# Nanobody edits against a PRD domain protein from Anaerotruncus colihominis

The target was a PRD domain protein from Anaerotruncus colihominis, or possibly a single domain of it. Its site combined a helical surface with an adjoining loop, and the binder was a 126-residue nanobody. All structures and binding outcomes described here were computed, and none was measured.

Target sequence: MTTLDRVKNVEEKMELTPELSASVEKHVPALLEDLEREGVAFDENSGIGFISHAINLVKRLESGEKVNDLGEDVLSQLEKDALNASRKVLEPIEKAYGITLDHSELALVTIHVQAAMMKMKKA

Starting nanobody: QVQLQESGGGLVQAGGSLTLSCAVSGLIDSLNAMGWFRQAPGKEREFVAAIILIIDKTYYTDSVKGRFTISRDNAKNTVFLQMNSLKPEDTAVYYCAAIRWGSPFDIFDEKEYDYWGQGTQVTVSS

Here is the predicted structure of the unmutated complex.
Amino acid sequence: MTTLDRVKNVEEKMELTPELSASVEKHVPALLEDLEREGVAFDENSGIGFISHAINLVKRLESGEKVNDLGEDVLSQLEKDALNASRKVLEPIEKAYGITLDHSELALVTIHVQAAMMKMKKA
Amino acid sequence: QVQLQESGGGLVQAGGSLTLSCAVSGLIDSLNAMGWFRQAPGKEREFVAAIILIIDKTYYTDSVKGRFTISRDNAKNTVFLQMNSLKPEDTAVYYCAAIRWGSPFDIFDEKEYDYWGQGTQVTVSS
Repeated sequence: MTTLDRVKNVEEKMELTPELSASVEKHVPALLEDLEREGVAFDENSGIGFISHAINLVKRLESGEKVNDLGEDVLSQLEKDALNASRKVLEPIEKAYGITLDHSELALVTIHVQAAMMKMKKA
Repeated sequence: QVQLQESGGGLVQAGGSLTLSCAVSGLIDSLNAMGWFRQAPGKEREFVAAIILIIDKTYYTDSVKGRFTISRDNAKNTVFLQMNSLKPEDTAVYYCAAIRWGSPFDIFDEKEYDYWGQGTQVTVSS
């Protein structure tokens, strides 16, 4: 099953417009593949969770909607290697939309990345 | 498959304390967050507290800050709500909920929660 196939399987449950699906399919598979290059692999369940989050991130970037503020200190509670991987793989989508993601958006991505990294250590 | 089971509800006098428990059972999957919601008679269900499990970051509705504490037992997949300085307006059915899929980006919105317990009654008498 390809990375794009995994993304499409999650999309089917979300009823996206064709325009949003095109943006999702441009950005989300690349995000997942870039994480794999950083040594971050998602299992089936955590992968569905991450892909669902990433699709909603693209939706927010398209609409201008913001996530609720998690507090300025949330980043300090995350593991540095997870945070660094997240920053690196988010750079292309930030450039595509001409924005810098706020601390809450970065934290939410990093929570998924950190959870995946922790599972890999226990495997 | 995740199943949630609340316990610890009951009748308590104003100023008293209760501890609610939420046990997680069934197929083991990664949970991103757990939360407590409550529904008072004649009111909409409202957010009380949540915890982002991987970092133990907690959030509370303003009316319970300083009185309620959400915590967890890592070994037993159990989340607790310690309720101190209880008031009659805390009377409600309290629900435990969990986010397994998607994002905890709106942990305050009940629609973000995939799994729910059946609820436990908390009654605070004057």

The target's helices contributed Gly49, Ser52, His53, Asn56 and Arg60, then Asp73, Val74 and Gln77, and a largely nonpolar face of Leu108, Ile111, His112, Gln114 and Ala115. The loop included Val67, Asn68 and Leu70. The nanobody, numbered sequentially rather than by an antibody scheme, initially engaged the site through CDR2 and CDR3. Each variant was built on and compared with the parent, the best design up to that point.

## CDR2, CDR3 and the Ile111 face

The first variant, I55L/F105M/D106H, was predicted to bind worse. In the parent, binder Ile55 lay against target Gln77, Phe105 covered target Val67 and Leu108, and Asp106 hydrogen-bonded to target Asn68. The variant could not be placed reliably, so it was unclear which of these contacts suffered.

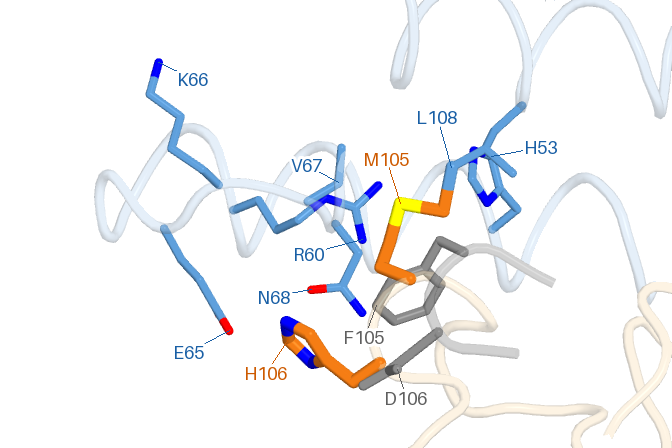
F105M and D106H near target Val67, Asn68 and Leu108, with old side chains in gray, new ones in orange and target residues in blue. Throughout, dashed lines are the polar contacts of just the one model drawn; the text follows the consensus of the predictions, so the two can differ.

D29S/I54A ranked far worse, and its binding mode was uncertain. Binder Asp29 had made no lasting contact, whereas Ile54 had spread across target Ile111, Gln114, Ala115 and Met118. Alanine was probably too short to cover that patch, although the two edits were not separated.

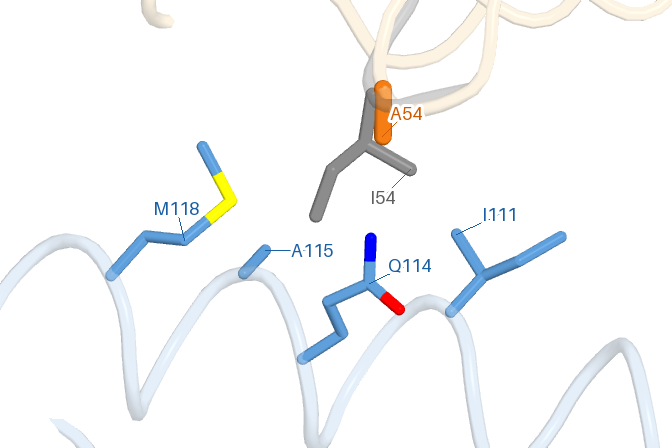
I54A beside target Ile111, Gln114, Ala115 and Met118.

I54K/K57R/W101Q was predicted to be neutral, and the parent stayed. Binder Lys54 kept only target Ile111, perhaps through its aliphatic stem. Gln101 lost the tryptophan's contact with target Ile48 and merely grazed the surface. Arg57 retained the salt bridge to target Asp73, lay along Val74 and added hydrogen bonds to Gln77 and the Leu70 backbone. Gains and losses may have cancelled.

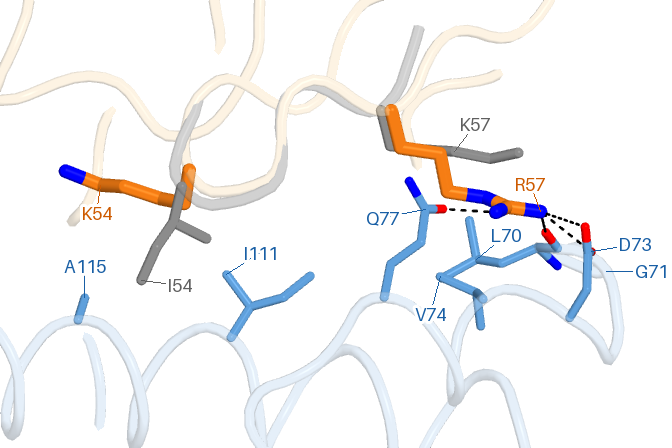
K57R and I54K with target Leu70, Asp73, Val74, Gln77 and Ile111.

I54A/K57E/S103Y was far less likely to bind, by the model, and no dependable complex emerged. Besides shortening binder residue 54, it put a negative charge where Lys57 had paired with target Asp73, and a bulky ring where Ser103 had hydrogen-bonded to target His53. Any of the three could have contributed.

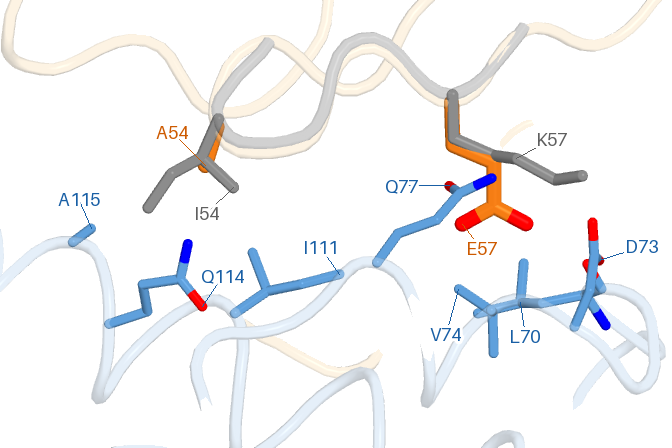
I54A and K57E, laid onto the parent's pose, near target Asp73, Gln77 and Ile111.

## The Gly49 helix, the Val67–Leu70 loop and their surroundings

I55L/G102D/F108I also ranked far worse, with no trustworthy placement. Binder Gly102 had sat lightly against target Gly49, Ser52 and His112, where a charged side chain might have been hard to accommodate. The variant also removed the binder's Phe108 ring from target Asn68 and repeated the leucine edit beside target Gln77.

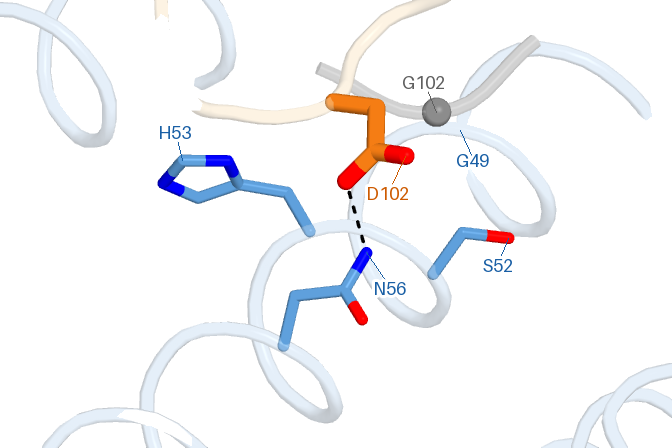
G102D facing target Gly49, Ser52, His53 and Asn56.

D29W/I54N was predicted to be strongly deleterious. Its pose was unresolved, leaving the effect of the large tryptophan unknown. A short, polar asparagine at binder position 54 seemed a poor substitute for isoleucine over target Ile111, Ala115 and Met118.

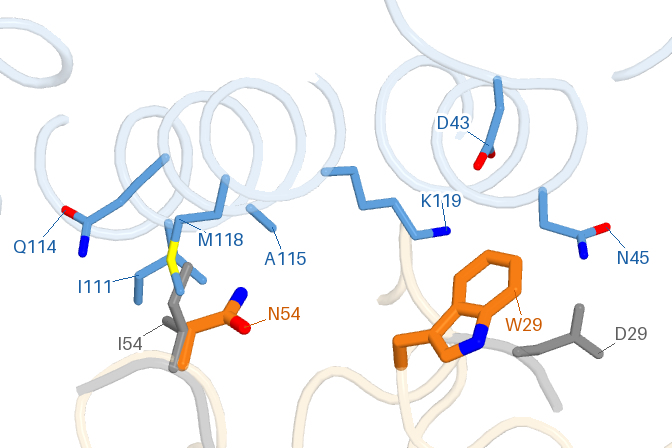
I54N and D29W, laid onto the parent's pose, with target Asn45, Ile111, Ala115 and Met118.

Y59R/P104G was predicted to bind far worse and again yielded no reliable complex. Binder Tyr59 had both rested on target Leu70 and hydrogen-bonded to its backbone, a pairing that flexible, charged arginine might not reproduce. The other edit removed the binder's Pro104 ring from beside target Leu108.

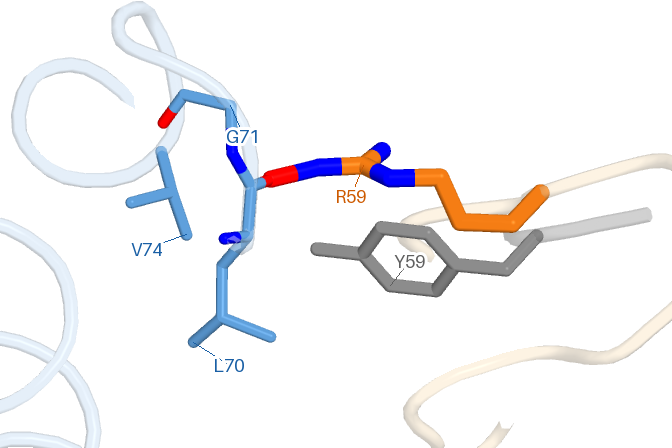
Y59R near target Leu70, Gly71 and Val74.

G102S/D106L ranked far better and became the parent. Binder Ser102 reached target Asn45, while Leu106 traded the hydrogen bond to target Asn68 for nonpolar contact with Val67. The binder's Lys57, Trp101 and Pro104 also gained contacts with target Gln77, Ile111 and Ser52, respectively. A closer overall fit was a plausible explanation, but neither edit could be credited alone.

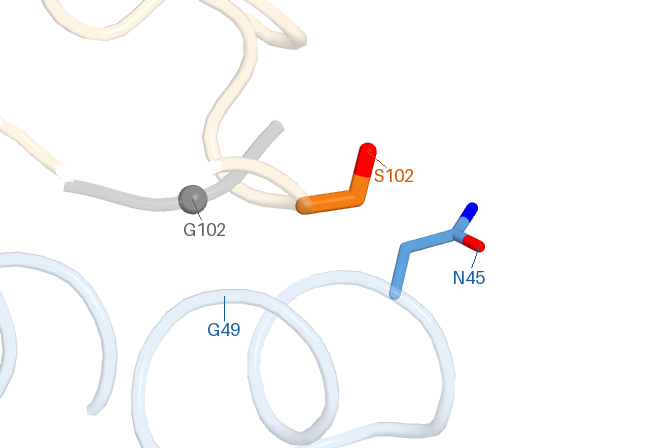
G102S beside target Asn45 and Gly49, with the old binder laid onto the new pose.

On this parent, D29G/I54R was predicted to be strongly deleterious, and its position on the target was uncertain. Binder Asp29 had only brushed target Lys122, while Ile54 had covered Gln114, Ala115 and Met118. Arginine may have fitted that patch poorly, but charge alone was an inadequate explanation, since an earlier variant had tolerated lysine there.

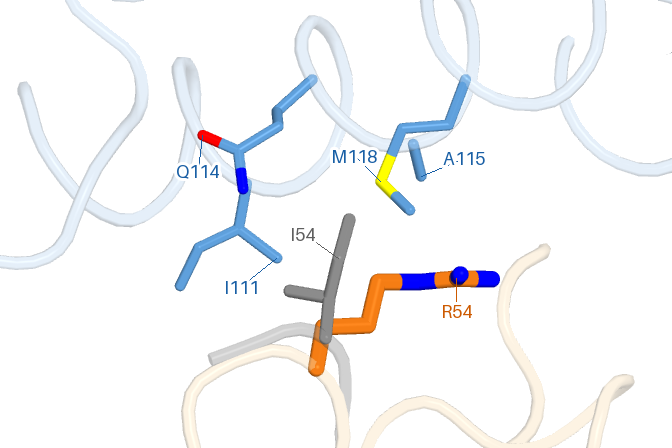
I54R with target Ile111, Gln114, Ala115 and Met118.

S102H/P104Q/F108M ranked far worse. Binder His102 lost target Asn45 and only skimmed the Gly49 helix, and residue 104 moved its contact from target Ser52 to Asn56. Met108 hardly reached target Asn68, whereas the phenylalanine had covered both Asn68 and Leu70. Binder Ile107 gained a backbone hydrogen bond to Asn68, but Lys57 lost target Gln77. The interface appeared looser overall.

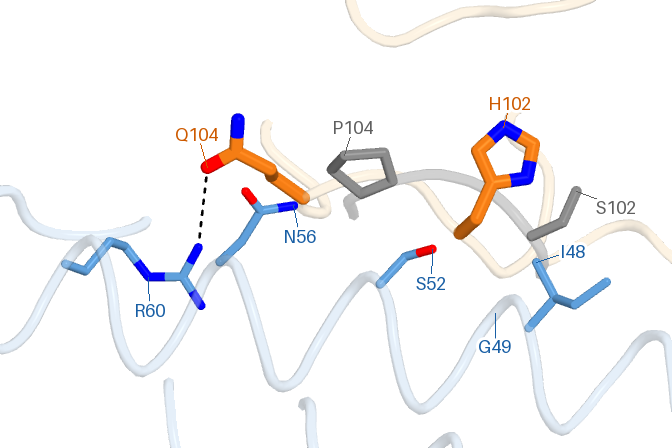
P104Q and S102H near target Gly49, Ser52 and Asn56, with the old binder laid onto the new pose.

## CDR1 and the surface around His112

N32M/S102G was more likely to bind, by the model, and was carried forward. Binder Met32 settled onto target Ile111 and His112, which asparagine had only grazed. The restored Gly102 gave up target Asn45 and made backbone hydrogen bonds to Asn56 and His112. The pose shifted, bringing binder Trp101 onto target His112 and Phe105 onto Leu70, while Pro104 left target Ser52 and Phe108 left Leu70. Methionine's nonpolar reach and glycine's close approach could both have helped.

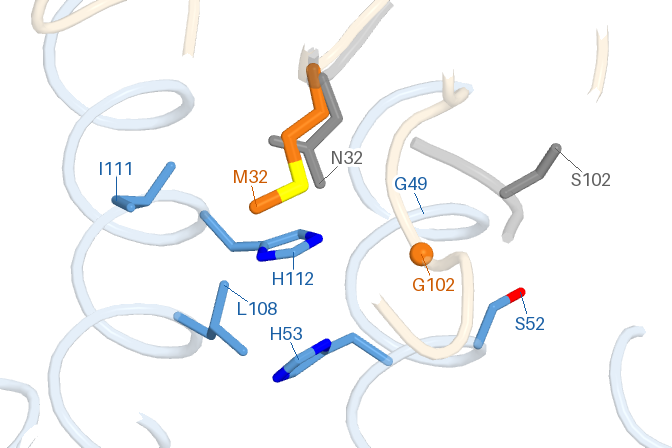
S102G and N32M with target Ser52, Leu108, Ile111 and His112, the old binder laid onto the new pose.

W101F/P104G/L106D was predicted to bind better and became the next parent. Binder Phe101 kept the tryptophan's contacts with target Ile111, His112 and Ala115 using a smaller ring. Gly104 made no stable contact, giving up the proline's backbone hydrogen bond to target Arg60, and Asp106 left target Val67 to hydrogen-bond with Asn68 again. Binder Met32 shifted from target His112 to Leu108, and Phe105 from Leu70 to Arg60. Glycine's flexibility may have let CDR3 resettle. Its tolerance here also suggested that Y59R had been the larger problem in Y59R/P104G, although the parents differed.

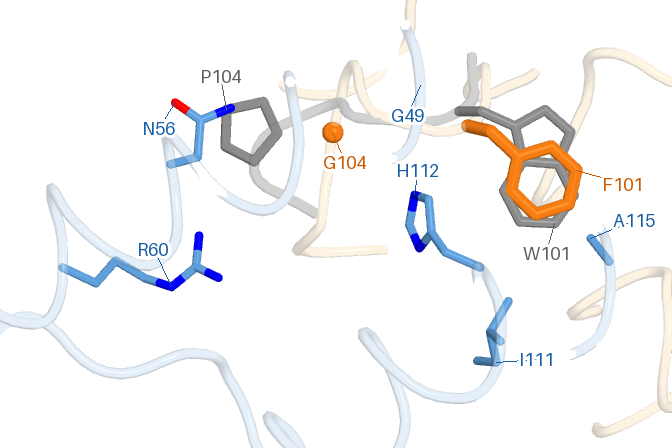
W101F and P104G near target Arg60, Ile111, His112 and Ala115.

M32N/K57R ranked far worse. Binder Asn32 lost target Leu108 and scarcely reached Ile111, and Ile107 lost target Leu70. Arg57 again kept the salt bridge to target Asp73 and added hydrogen bonds to Gln77 and the Leu70 backbone, but this richer network did not rescue the variant.

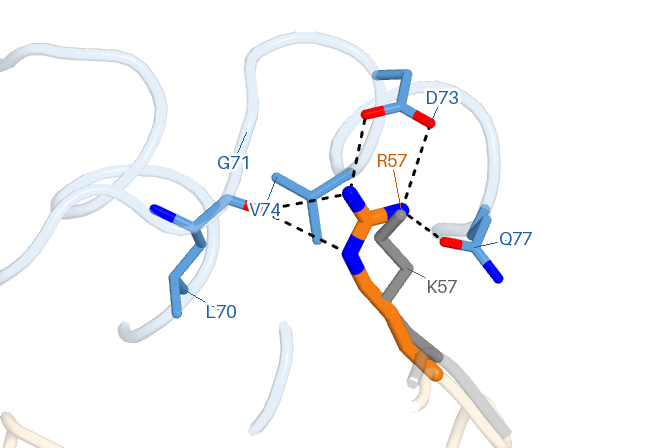
K57R among target Leu70, Asp73, Val74 and Gln77.

M32N/M34V was likewise predicted to bind far worse. Binder residue 34 had no consistent target contact as either methionine or valine, while Asn32 again withdrew from target Leu108 and Ile111. The shared edit pointed to Met32 as important, though an internal effect of Val34 could not be excluded.

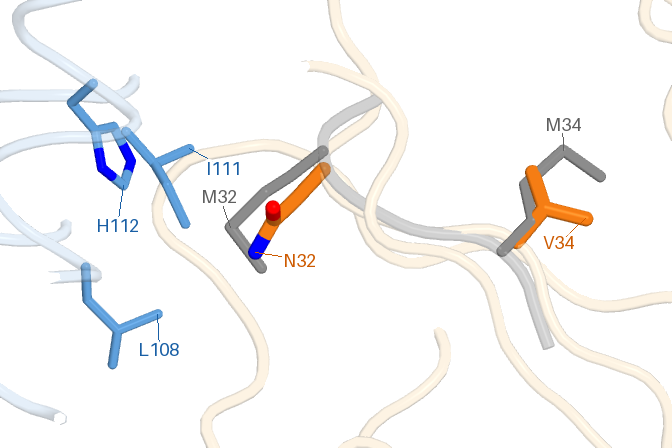
M32N and M34V with target Leu108, Ile111 and His112.

Y59I/F101L was far less likely to bind, by the model, and could not be positioned with confidence. Isoleucine lacked the hydroxyl of binder Tyr59 for bonding to the target's Leu70 backbone, and leucine offered less surface than Phe101 to target Ile111, His112 and Ala115. Nonpolar character alone seemed insufficient in at least one of these places.

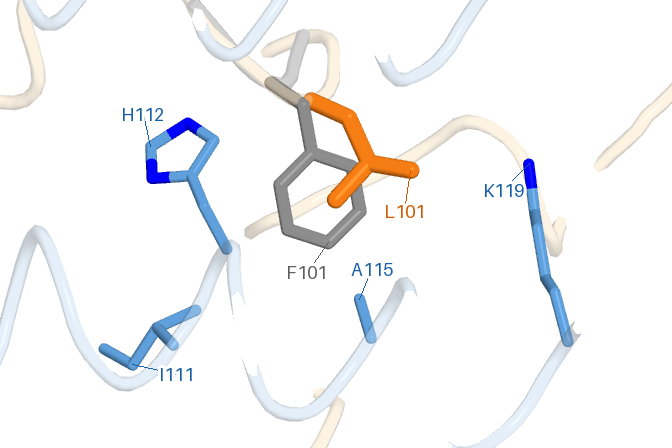
F101L beside target Ile111, His112 and Ala115.

## The interface as a whole

The best design was the one produced by W101F/P104G/L106D. It ranked far better than the start and had a confidently predicted interface. Because binder positions 102 and 106 had returned to their original residues, its net change was N32M/W101F/P104G.

Final nanobody: QVQLQESGGGLVQAGGSLTLSCAVSGLIDSLMAMGWFRQAPGKEREFVAAIILIIDKTYYTDSVKGRFTISRDNAKNTVFLQMNSLKPEDTAVYYCAAIRFGSGFDIFDEKEYDYWGQGTQVTVSS

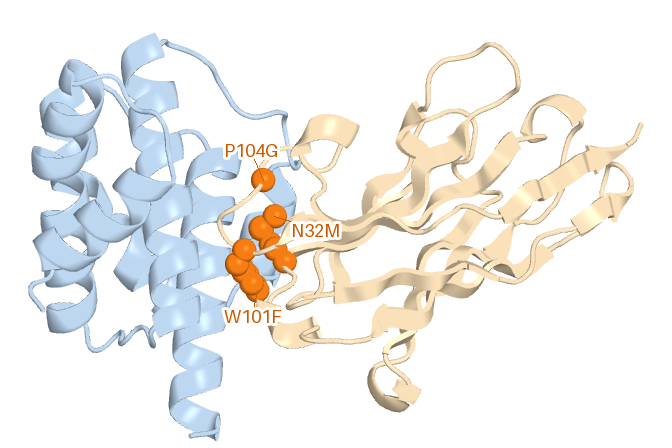
The final complex, with the target in pale blue, the binder in pale orange and side chains that differ from the start as orange spheres.

The predictions favored nonpolar coverage of the target's Ile111 face by binder Met32, Ile52, Ile54 and an aromatic residue at 101. Met32 had the clearest support among the new residues. Variants with alanine, asparagine or arginine at 54 all fared badly, though always with other edits present. Beside target His112, the predictions favored a small binder residue at 102, glycine or serine rather than aspartate or histidine, and glycine was acceptable at 104.

Across the rest of the site, they favored a positive binder residue at 57 opposite target Asp73, with no demonstrated advantage for arginine over lysine, and Ile55 against target Gln77 and Leu78. The target's loop was best served by binder Tyr59 and Ile107 at Leu70, Phe105 between Val67 and Arg60, and Phe108 at Asn68, while either aspartate or leucine could work at 106. Since no edit was tested alone, these remained inferences, but the predictions argued against removing the binder's rings at 59, 105 and 108, reversing the charge at 57, or leaving short polar side chains at 32 and 54.